Q: The target is dihydroneopterin aldolase from Spirochaetaceae: MRGTTGFRDQEVSCIIGVRPAERQAEQPLVVDLAMEYDFSRAAARDDLADAVDYSAVARLVADHLRESRYGLLEAAAVGVASLITTSYPVVRRVIVELRKPRAMSGSAVSYVRFDTAQE

The starting binder is a nanobody: QVQLQESGGGLVQAGGSLRLSCAASGRISSTYPMGWFRQAPGKEREFVAAITYSPGGAKYVDSVKGRFTISRDNSKNTVYLEMNSLKPEDTAVYYCGAPRRPPFDIGGVEDYDYWGQGTQVTVSS

A model of the two together, with the target as the first chain:
Amino acid sequence: MRGTTGFRDQEVSCIIGVRPAERQAEQPLVVDLAMEYDFSRAAARDDLADAVDYSAVARLVADHLRESRYGLLEAAAVGVASLITTSYPVVRRVIVELRKPRAMSGSAVSYVRFDTAQE
Amino acid sequence: QVQLQESGGGLVQAGGSLRLSCAASGRISSTYPMGWFRQAPGKEREFVAAITYSPGGAKYVDSVKGRFTISRDNSKNTVYLEMNSLKPEDTAVYYCGAPRRPPFDIGGVEDYDYWGQGTQVTVSS
Repeated sequence: MRGTTGFRDQEVSCIIGVRPAERQAEQPLVVDLAMEYDFSRAAARDDLADAVDYSAVARLVADHLRESRYGLLEAAAVGVASLITTSYPVVRRVIVELRKPRAMSGSAVSYVRFDTAQE
Repeated sequence: QVQLQESGGGLVQAGGSLRLSCAASGRISSTYPMGWFRQAPGKEREFVAAITYSPGGAKYVDSVKGRFTISRDNSKNTVYLEMNSLKPEDTAVYYCGAPRRPPFDIGGVEDYDYWGQGTQVTVSS
């Protein structure tokens, strides 16, 4: 019984980017995360202990991004995905999208999307 | 700037137990895995056990499953390896390792960038 849980629009203020100004000041980084796992135990027992706690994952992701100070969005997305898959082995697939709303002039938003199911 | 210090090695008879500790200092993220590796004379460093941030996120080499237990105390920035039912083939220098970036395989020796000096474990028959 495979299902997906996660969150959208998590904003993390962190160091992200390779330009000198980006290394000196935090900027918003917006996270969407989807995690696929077998819902059978959670659905049968209605107990948080049997589910992936997406609120706990959101805190872990935020801490990781703040502490790691990534340069590239690609590195950050892959780092978040690897962190989740190794920390929650029940999770079979992770999809991460990271957006930098202030990285480009005008209304454009730079982003990366990484899916652990793609090879 | 990251420093790892192993302790707790020694000489023990087969069937005995030891507890290794690894204290980490410097800029090491609590969200990153940490691992134990070992190297016997003339051999390459091999994976023993690793632990992620999340409880229950532990991985072991098959030869130590059921005998070794890895644990982590984030408040002390310390990782432990409890080794029970020790065998002569467990004799090696045991190293604590930490990666610079989160790997997809927490047991991959090539993904670890920071190392301690090692602690000798000798198991006599």

Where do they meet?

A: Mostly along target helices, from Leu60 to Ser68 and from Val78 to Ser87, plus Phe114 on a strand. All three nanobody CDR loops take part. Numbering runs sequentially along each chain, without an antibody scheme. Every structure and binding effect here is computed rather than measured.

Q: Call the best design so far the template. What does a candidate with the nanobody mutations Ser29Tyr and Thr52Tyr do?

A: Ser29 in CDR1 hydrogen-bonds to target Glu67, and Thr52 in CDR2 rests against target Thr86 and Ser87. The pair is predicted to impair binding. No reliable pose emerges; either ring may be too bulky, but their effects can't be separated.

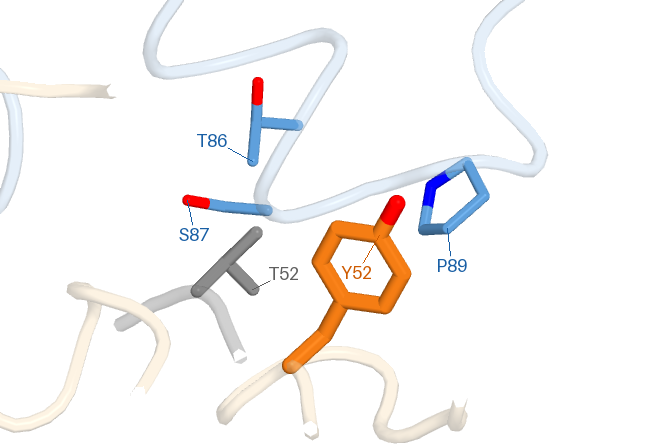
Thr52Tyr beside target Thr86, Ser87 and Pro89, with the old side chain gray, the new one orange and target residues blue. Each close-up shows one of several predicted models, with close polar atoms joined by dashes; only those that persist from model to model count as bonds in the text.

Q: What about Tyr32Met?

A: Tyr32 in CDR1 lies against target His64 and hydrogen-bonds to target Ser68. The modelled interface improves, and this becomes the template. Met32 only grazes His64, but binder Ser30 gains a hydrogen bond to target Glu67, and binder Pro102 reaches target Leu83. Removing the ring may let neighbors settle closer.

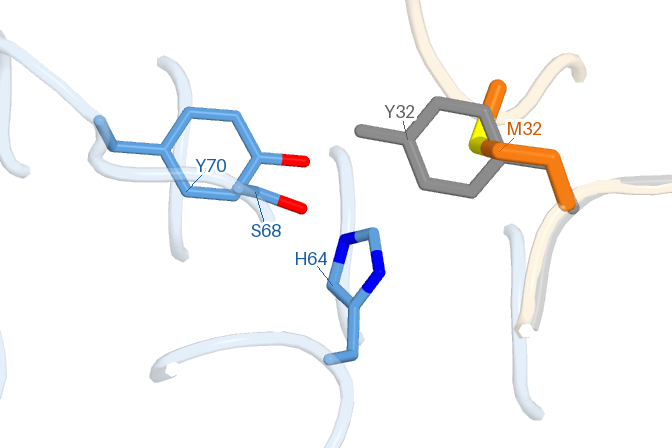
Tyr32Met with target His64, Ser68 and Tyr70.

Q: And Thr52Ser?

A: Thr52 sits against target Thr86 and Ser87. Serine is predicted to improve binding and is carried forward. It keeps both contacts and hydrogen-bonds to both residues, although binder Arg101 leaves target Tyr70. Without the methyl group, the hydroxyl probably orients more freely.

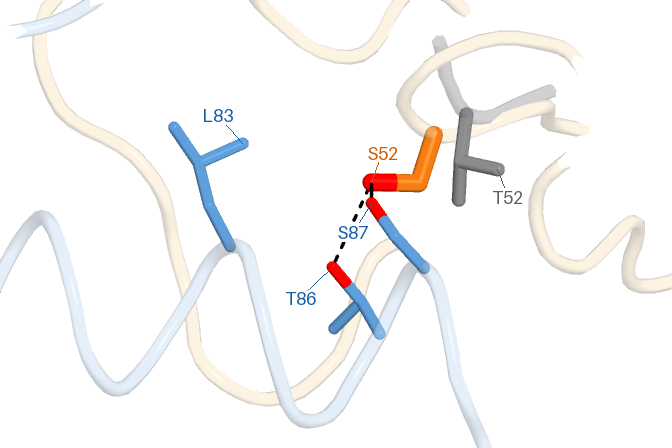
Thr52Ser with target Leu83, Thr86 and Ser87.

Q: How do Tyr53Trp and Pro102Asp fare together?

A: Tyr53 in CDR2 touches target Leu60, and its backbone hydrogen-bonds to target Ser87. Pro102 in CDR3 nestles against target His64, Gly79 and Leu83, with a backbone hydrogen bond to target Ser82. The modelled interface deteriorates sharply, leaving no dependable pose. Burying a charge near Leu83 could be costly, though the larger tryptophan may contribute.

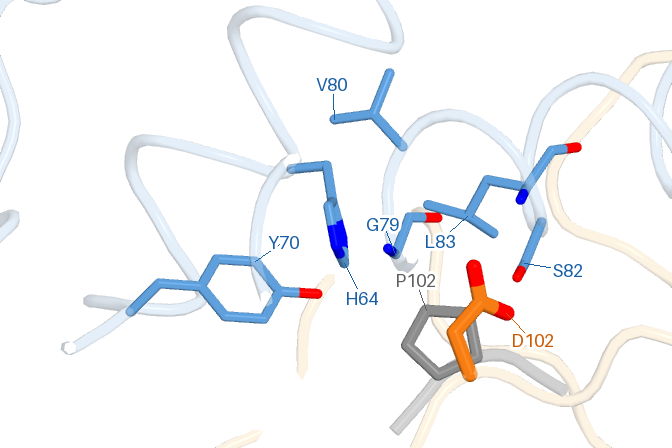
Pro102Asp, laid onto the template's pose, with target His64, Gly79, Ser82 and Leu83.

Q: What does Pro102Val do alone?

A: It replaces the ring that meets target His64, Gly79 and Leu83, and is predicted to impair binding. Valine keeps Leu83 and the bond to target Ser82, which it also leans on, but loses His64 and Gly79. Proline's shape seems to matter beyond its hydrophobicity.

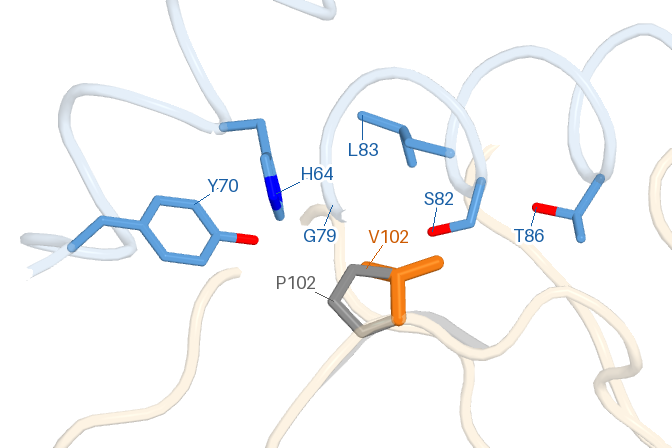
Pro102Val with target His64, Gly79, Ser82 and Leu83.

Q: And Phe104Leu?

A: Phe104 in CDR3 lies among target Val78, Ala81, Ser82 and Phe114. This mutation is predicted to impair binding severely, and the nanobody can't be placed with confidence. Leucine is probably too short to cover this largely nonpolar patch.

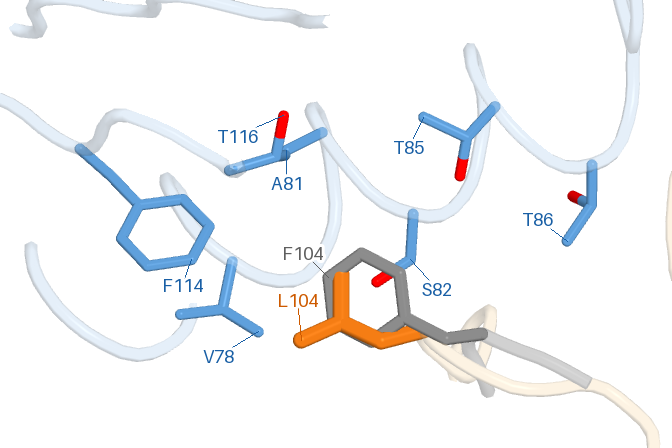
Phe104Leu with target Val78, Ala81, Ser82 and Phe114.

Q: What happens with Pro102Gln and Ile106Thr?

A: Pro102 contacts target His64, Gly79, Ser82 and Leu83, while Ile106, also in CDR3, leans on target Thr86. The modelled interface deteriorates greatly, with no trustworthy pose. Both mutations make nonpolar contact residues polar, a plausible cost that can't be assigned to either alone.

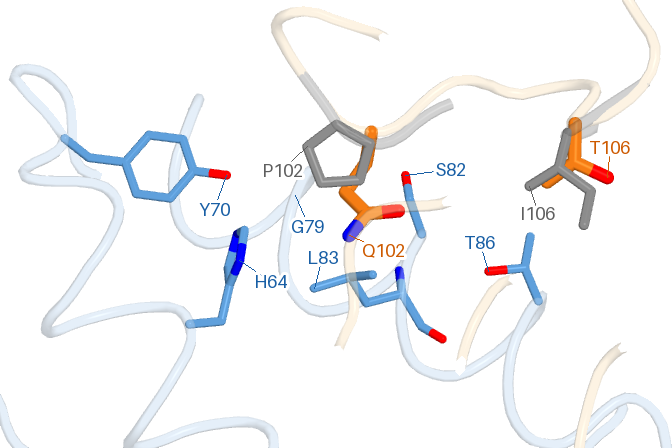
Pro102Gln and Ile106Thr, laid onto the template's pose, with target His64, Gly79, Leu83 and Thr86.

Q: How about Gly56Ala with Phe104Tyr?

A: Gly56 in CDR2 brushes target Ser87, and Phe104 spans target Val78, Ala81, Ser82 and Phe114. Together the mutations are predicted to impair binding greatly. Ala56 skims target Ser87 and Pro89, while Tyr104 keeps only Val78 and Ser82. Binder Pro102 loses its bond to Ser82, though binder Ser29 and Arg101 gain packing against target Glu67 and Tyr70, respectively. The added hydroxyl may displace the ring, but alanine's share is unknown.

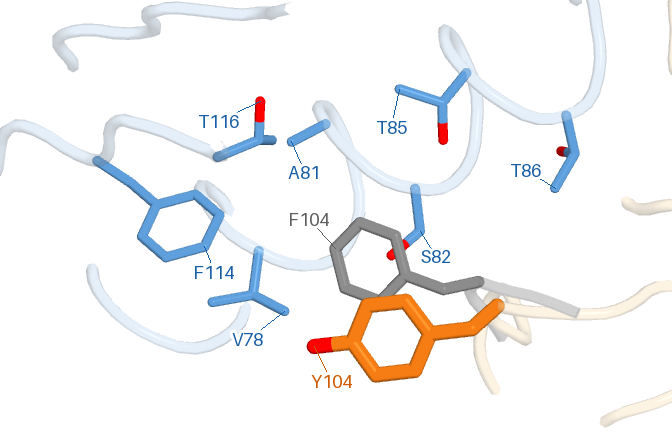
Phe104Tyr with target Val78, Ala81, Ser82 and Phe114.

Q: What does Ser52Asn do?

A: Ser52 touches and hydrogen-bonds to target Thr86 and Ser87. With asparagine, the modelled interface deteriorates. Asn52 bonds to Thr86, including its backbone, but gives up Ser87, while binder Ser29 gains packing against target Glu67. As with threonine, a side chain larger than serine seems to fit less well.

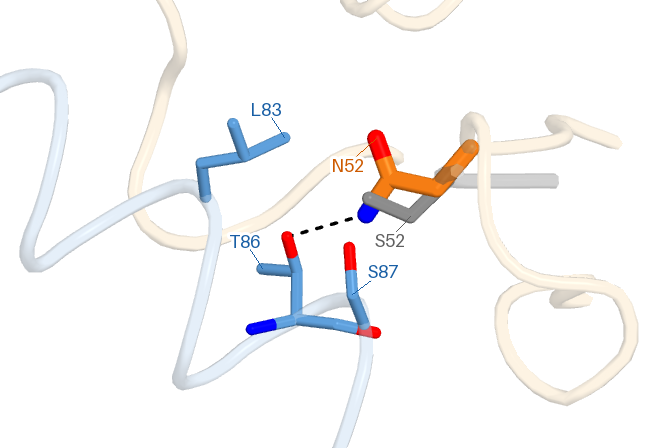
Ser52Asn with target Leu83, Thr86 and Ser87.

Q: And Thr31Asn?

A: Thr31 in CDR1 sits against target Leu60, Asp63 and His64, hydrogen-bonding to the histidine. The change is predicted to impair binding severely, and no convincing pose results. Threonine's methyl and hydroxyl probably suit this mixed surface in a way an amide can't.

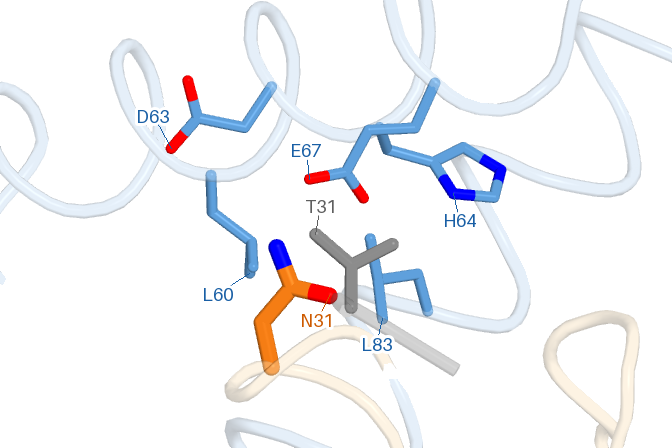
Thr31Asn with target Leu60, Asp63 and His64.

Q: What about Gly57Gln?

A: Gly57 in CDR2 makes only glancing contact with target Thr86, Ser87 and Pro89. Here the modelled interface deteriorates. Glutamine presses against Ser87 and Pro89, but binder Ser52 loses its packing against Thr86, so the added bulk may nudge the loop away.

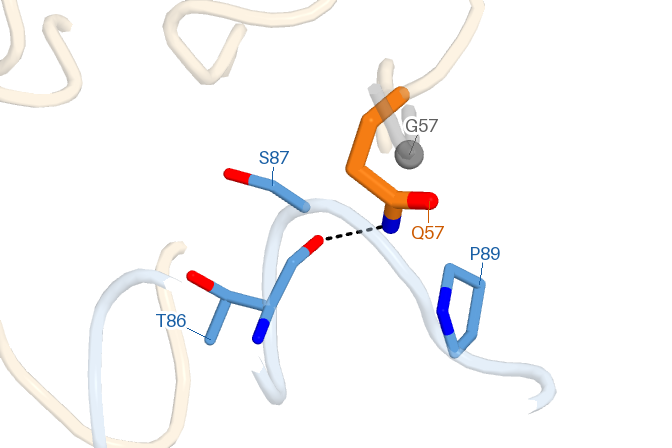
Gly57Gln with target Thr86, Ser87 and Pro89.

Q: How does a candidate with Val109Leu and Asp111Asn fare?

A: Neither CDR3 residue has a lasting contact with the target. The pair is predicted to improve binding, and both join the template. The new residues make no steady contact either, though binder Phe104 now also reaches target Thr116. The contacts don't readily explain the gain, which may come indirectly through loop shape.

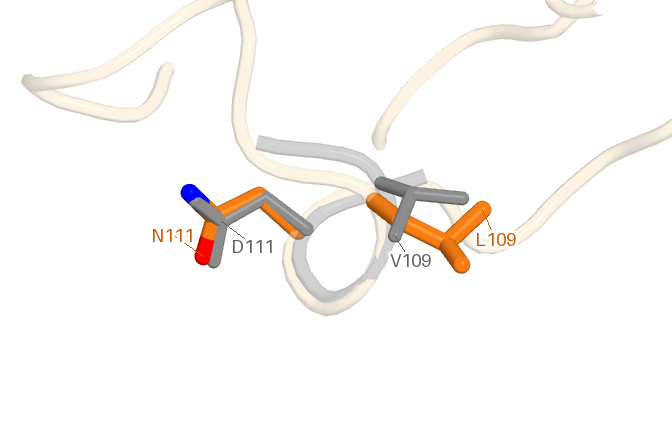
Val109Leu and Asp111Asn, with no target residue near enough to draw.

Q: What does Phe104Leu do on this template?

A: Phe104 now touches target Val78, Ala81, Ser82, Thr85, Phe114 and Thr116. The modelled interface again deteriorates sharply. Leucine retains only Ser82, and binder Pro102 loses its bond to that serine. Binder Arg101 gains a hydrogen bond to the backbone of target Ser68 and contact with target Tyr70, apparently too little to replace the ring.

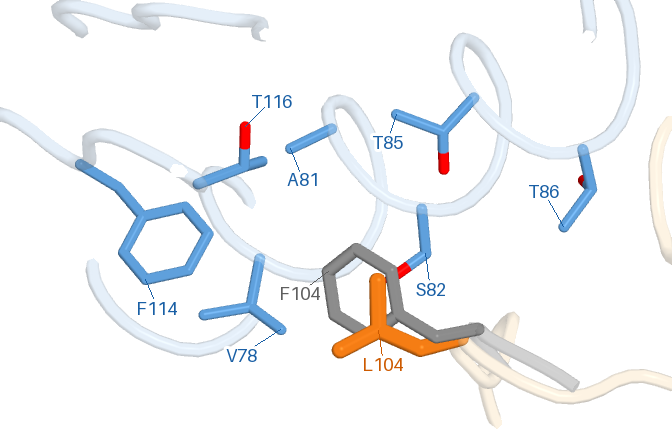
Phe104Leu with target Val78, Ser82, Thr85, Phe114 and Thr116.

Q: And Ser30Asn with Phe104Met?

A: Ser30 in CDR1 hydrogen-bonds to target Glu67 through both backbone and side chain, and Phe104 covers the same patch. This combination is predicted to impair binding. Asn30 keeps only the backbone bond, and Met104 only target Ser82 and Thr116. Binder Pro102 again loses its bond, as Arg101 engages target Ser68 and Tyr70. Flexible methionine may partly stand in for the ring, but its effect isn't isolated.

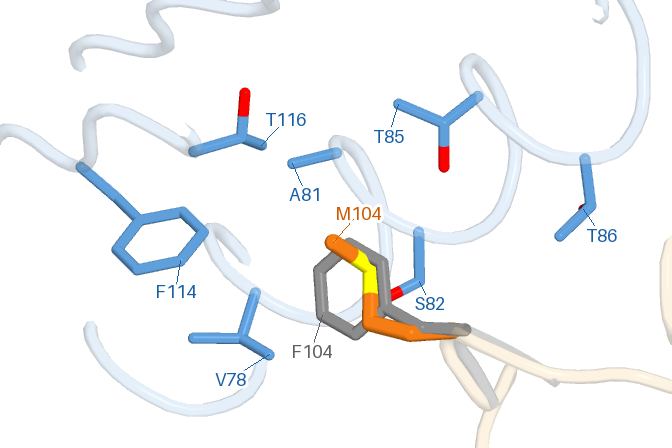
Phe104Met with target Val78, Ser82, Phe114 and Thr116.

Q: What about Phe104Val?

A: The phenyl ring bridges the target helix around Ser82 and the strand at target Phe114. Without it, the modelled interface deteriorates greatly. Valine scarcely reaches target Ser82 and Thr86, and binder Ser52 loses both hydrogen bonds and its packing against target Ser87. Losing this anchor seems to loosen CDR2 too.

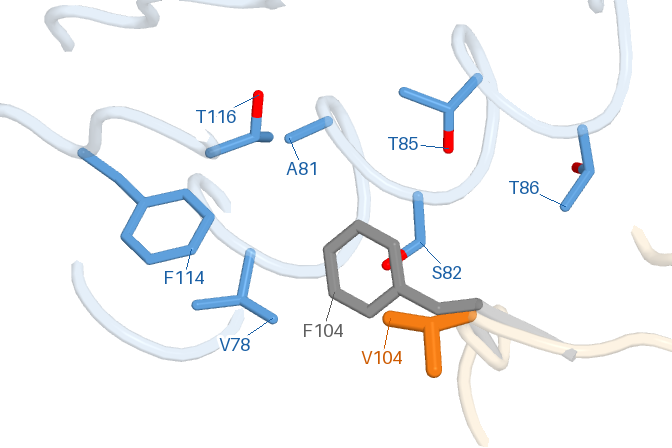
Phe104Val with target Ser82, Thr86 and Phe114.

Q: And Ser30Asp?

A: Ser30 holds target Glu67 through its backbone and hydroxyl. Aspartate is predicted to impair binding. The backbone bond survives and binder Arg101 gains contact with target Tyr70, but the hydroxyl gives way to a negative charge that probably repels Glu67.

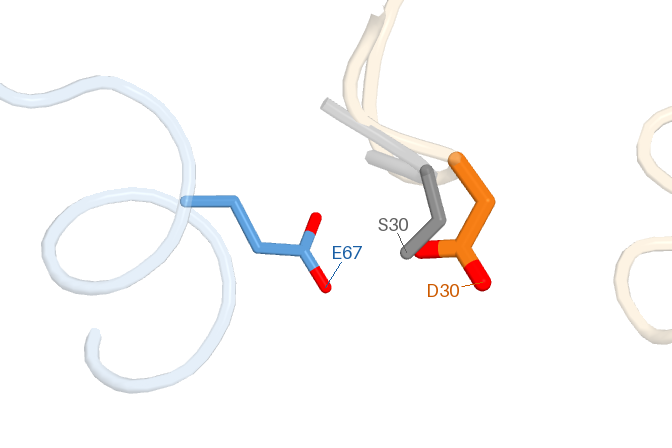
Ser30Asp with target Glu67.

Q: Which design is best overall?

A: The one carrying Tyr32Met, Thr52Ser, Val109Leu and Asp111Asn. Together they are predicted to improve binding greatly over the start, with a confidently modelled interface. Its sequence is: QVQLQESGGGLVQAGGSLRLSCAASGRISSTMPMGWFRQAPGKEREFVAAISYSPGGAKYVDSVKGRFTISRDNSKNTVYLEMNSLKPEDTAVYYCGAPRRPPFDIGGLENYDYWGQGTQVTVSS

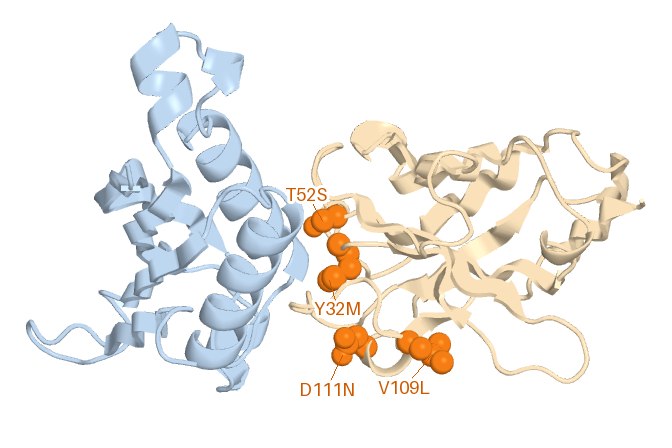
The final complex, with the target pale blue, the binder pale orange and side chains that differ from the start as orange spheres.

Q: What does this target want from a binder?

A: In CDR3, the predictions favor phenylalanine at 104, spanning target Val78, Ala81 and Phe114, and proline at 102, against target Leu83 with its backbone bonded to target Ser82. In CDR1 and CDR2 they favor small hydroxyl side chains: Ser30 for target Glu67, Thr31 for target His64, and Ser52 for target Thr86 and Ser87. Binder Tyr53 and Ile106 add packing, though neither is changed alone. Binder Met32 and the Leu109 and Asn111 pair seem to help indirectly.

The predictions argue against replacing binder Phe104 or Pro102, enlarging binder positions 31, 52 or 57, and placing a negative charge beside target Glu67.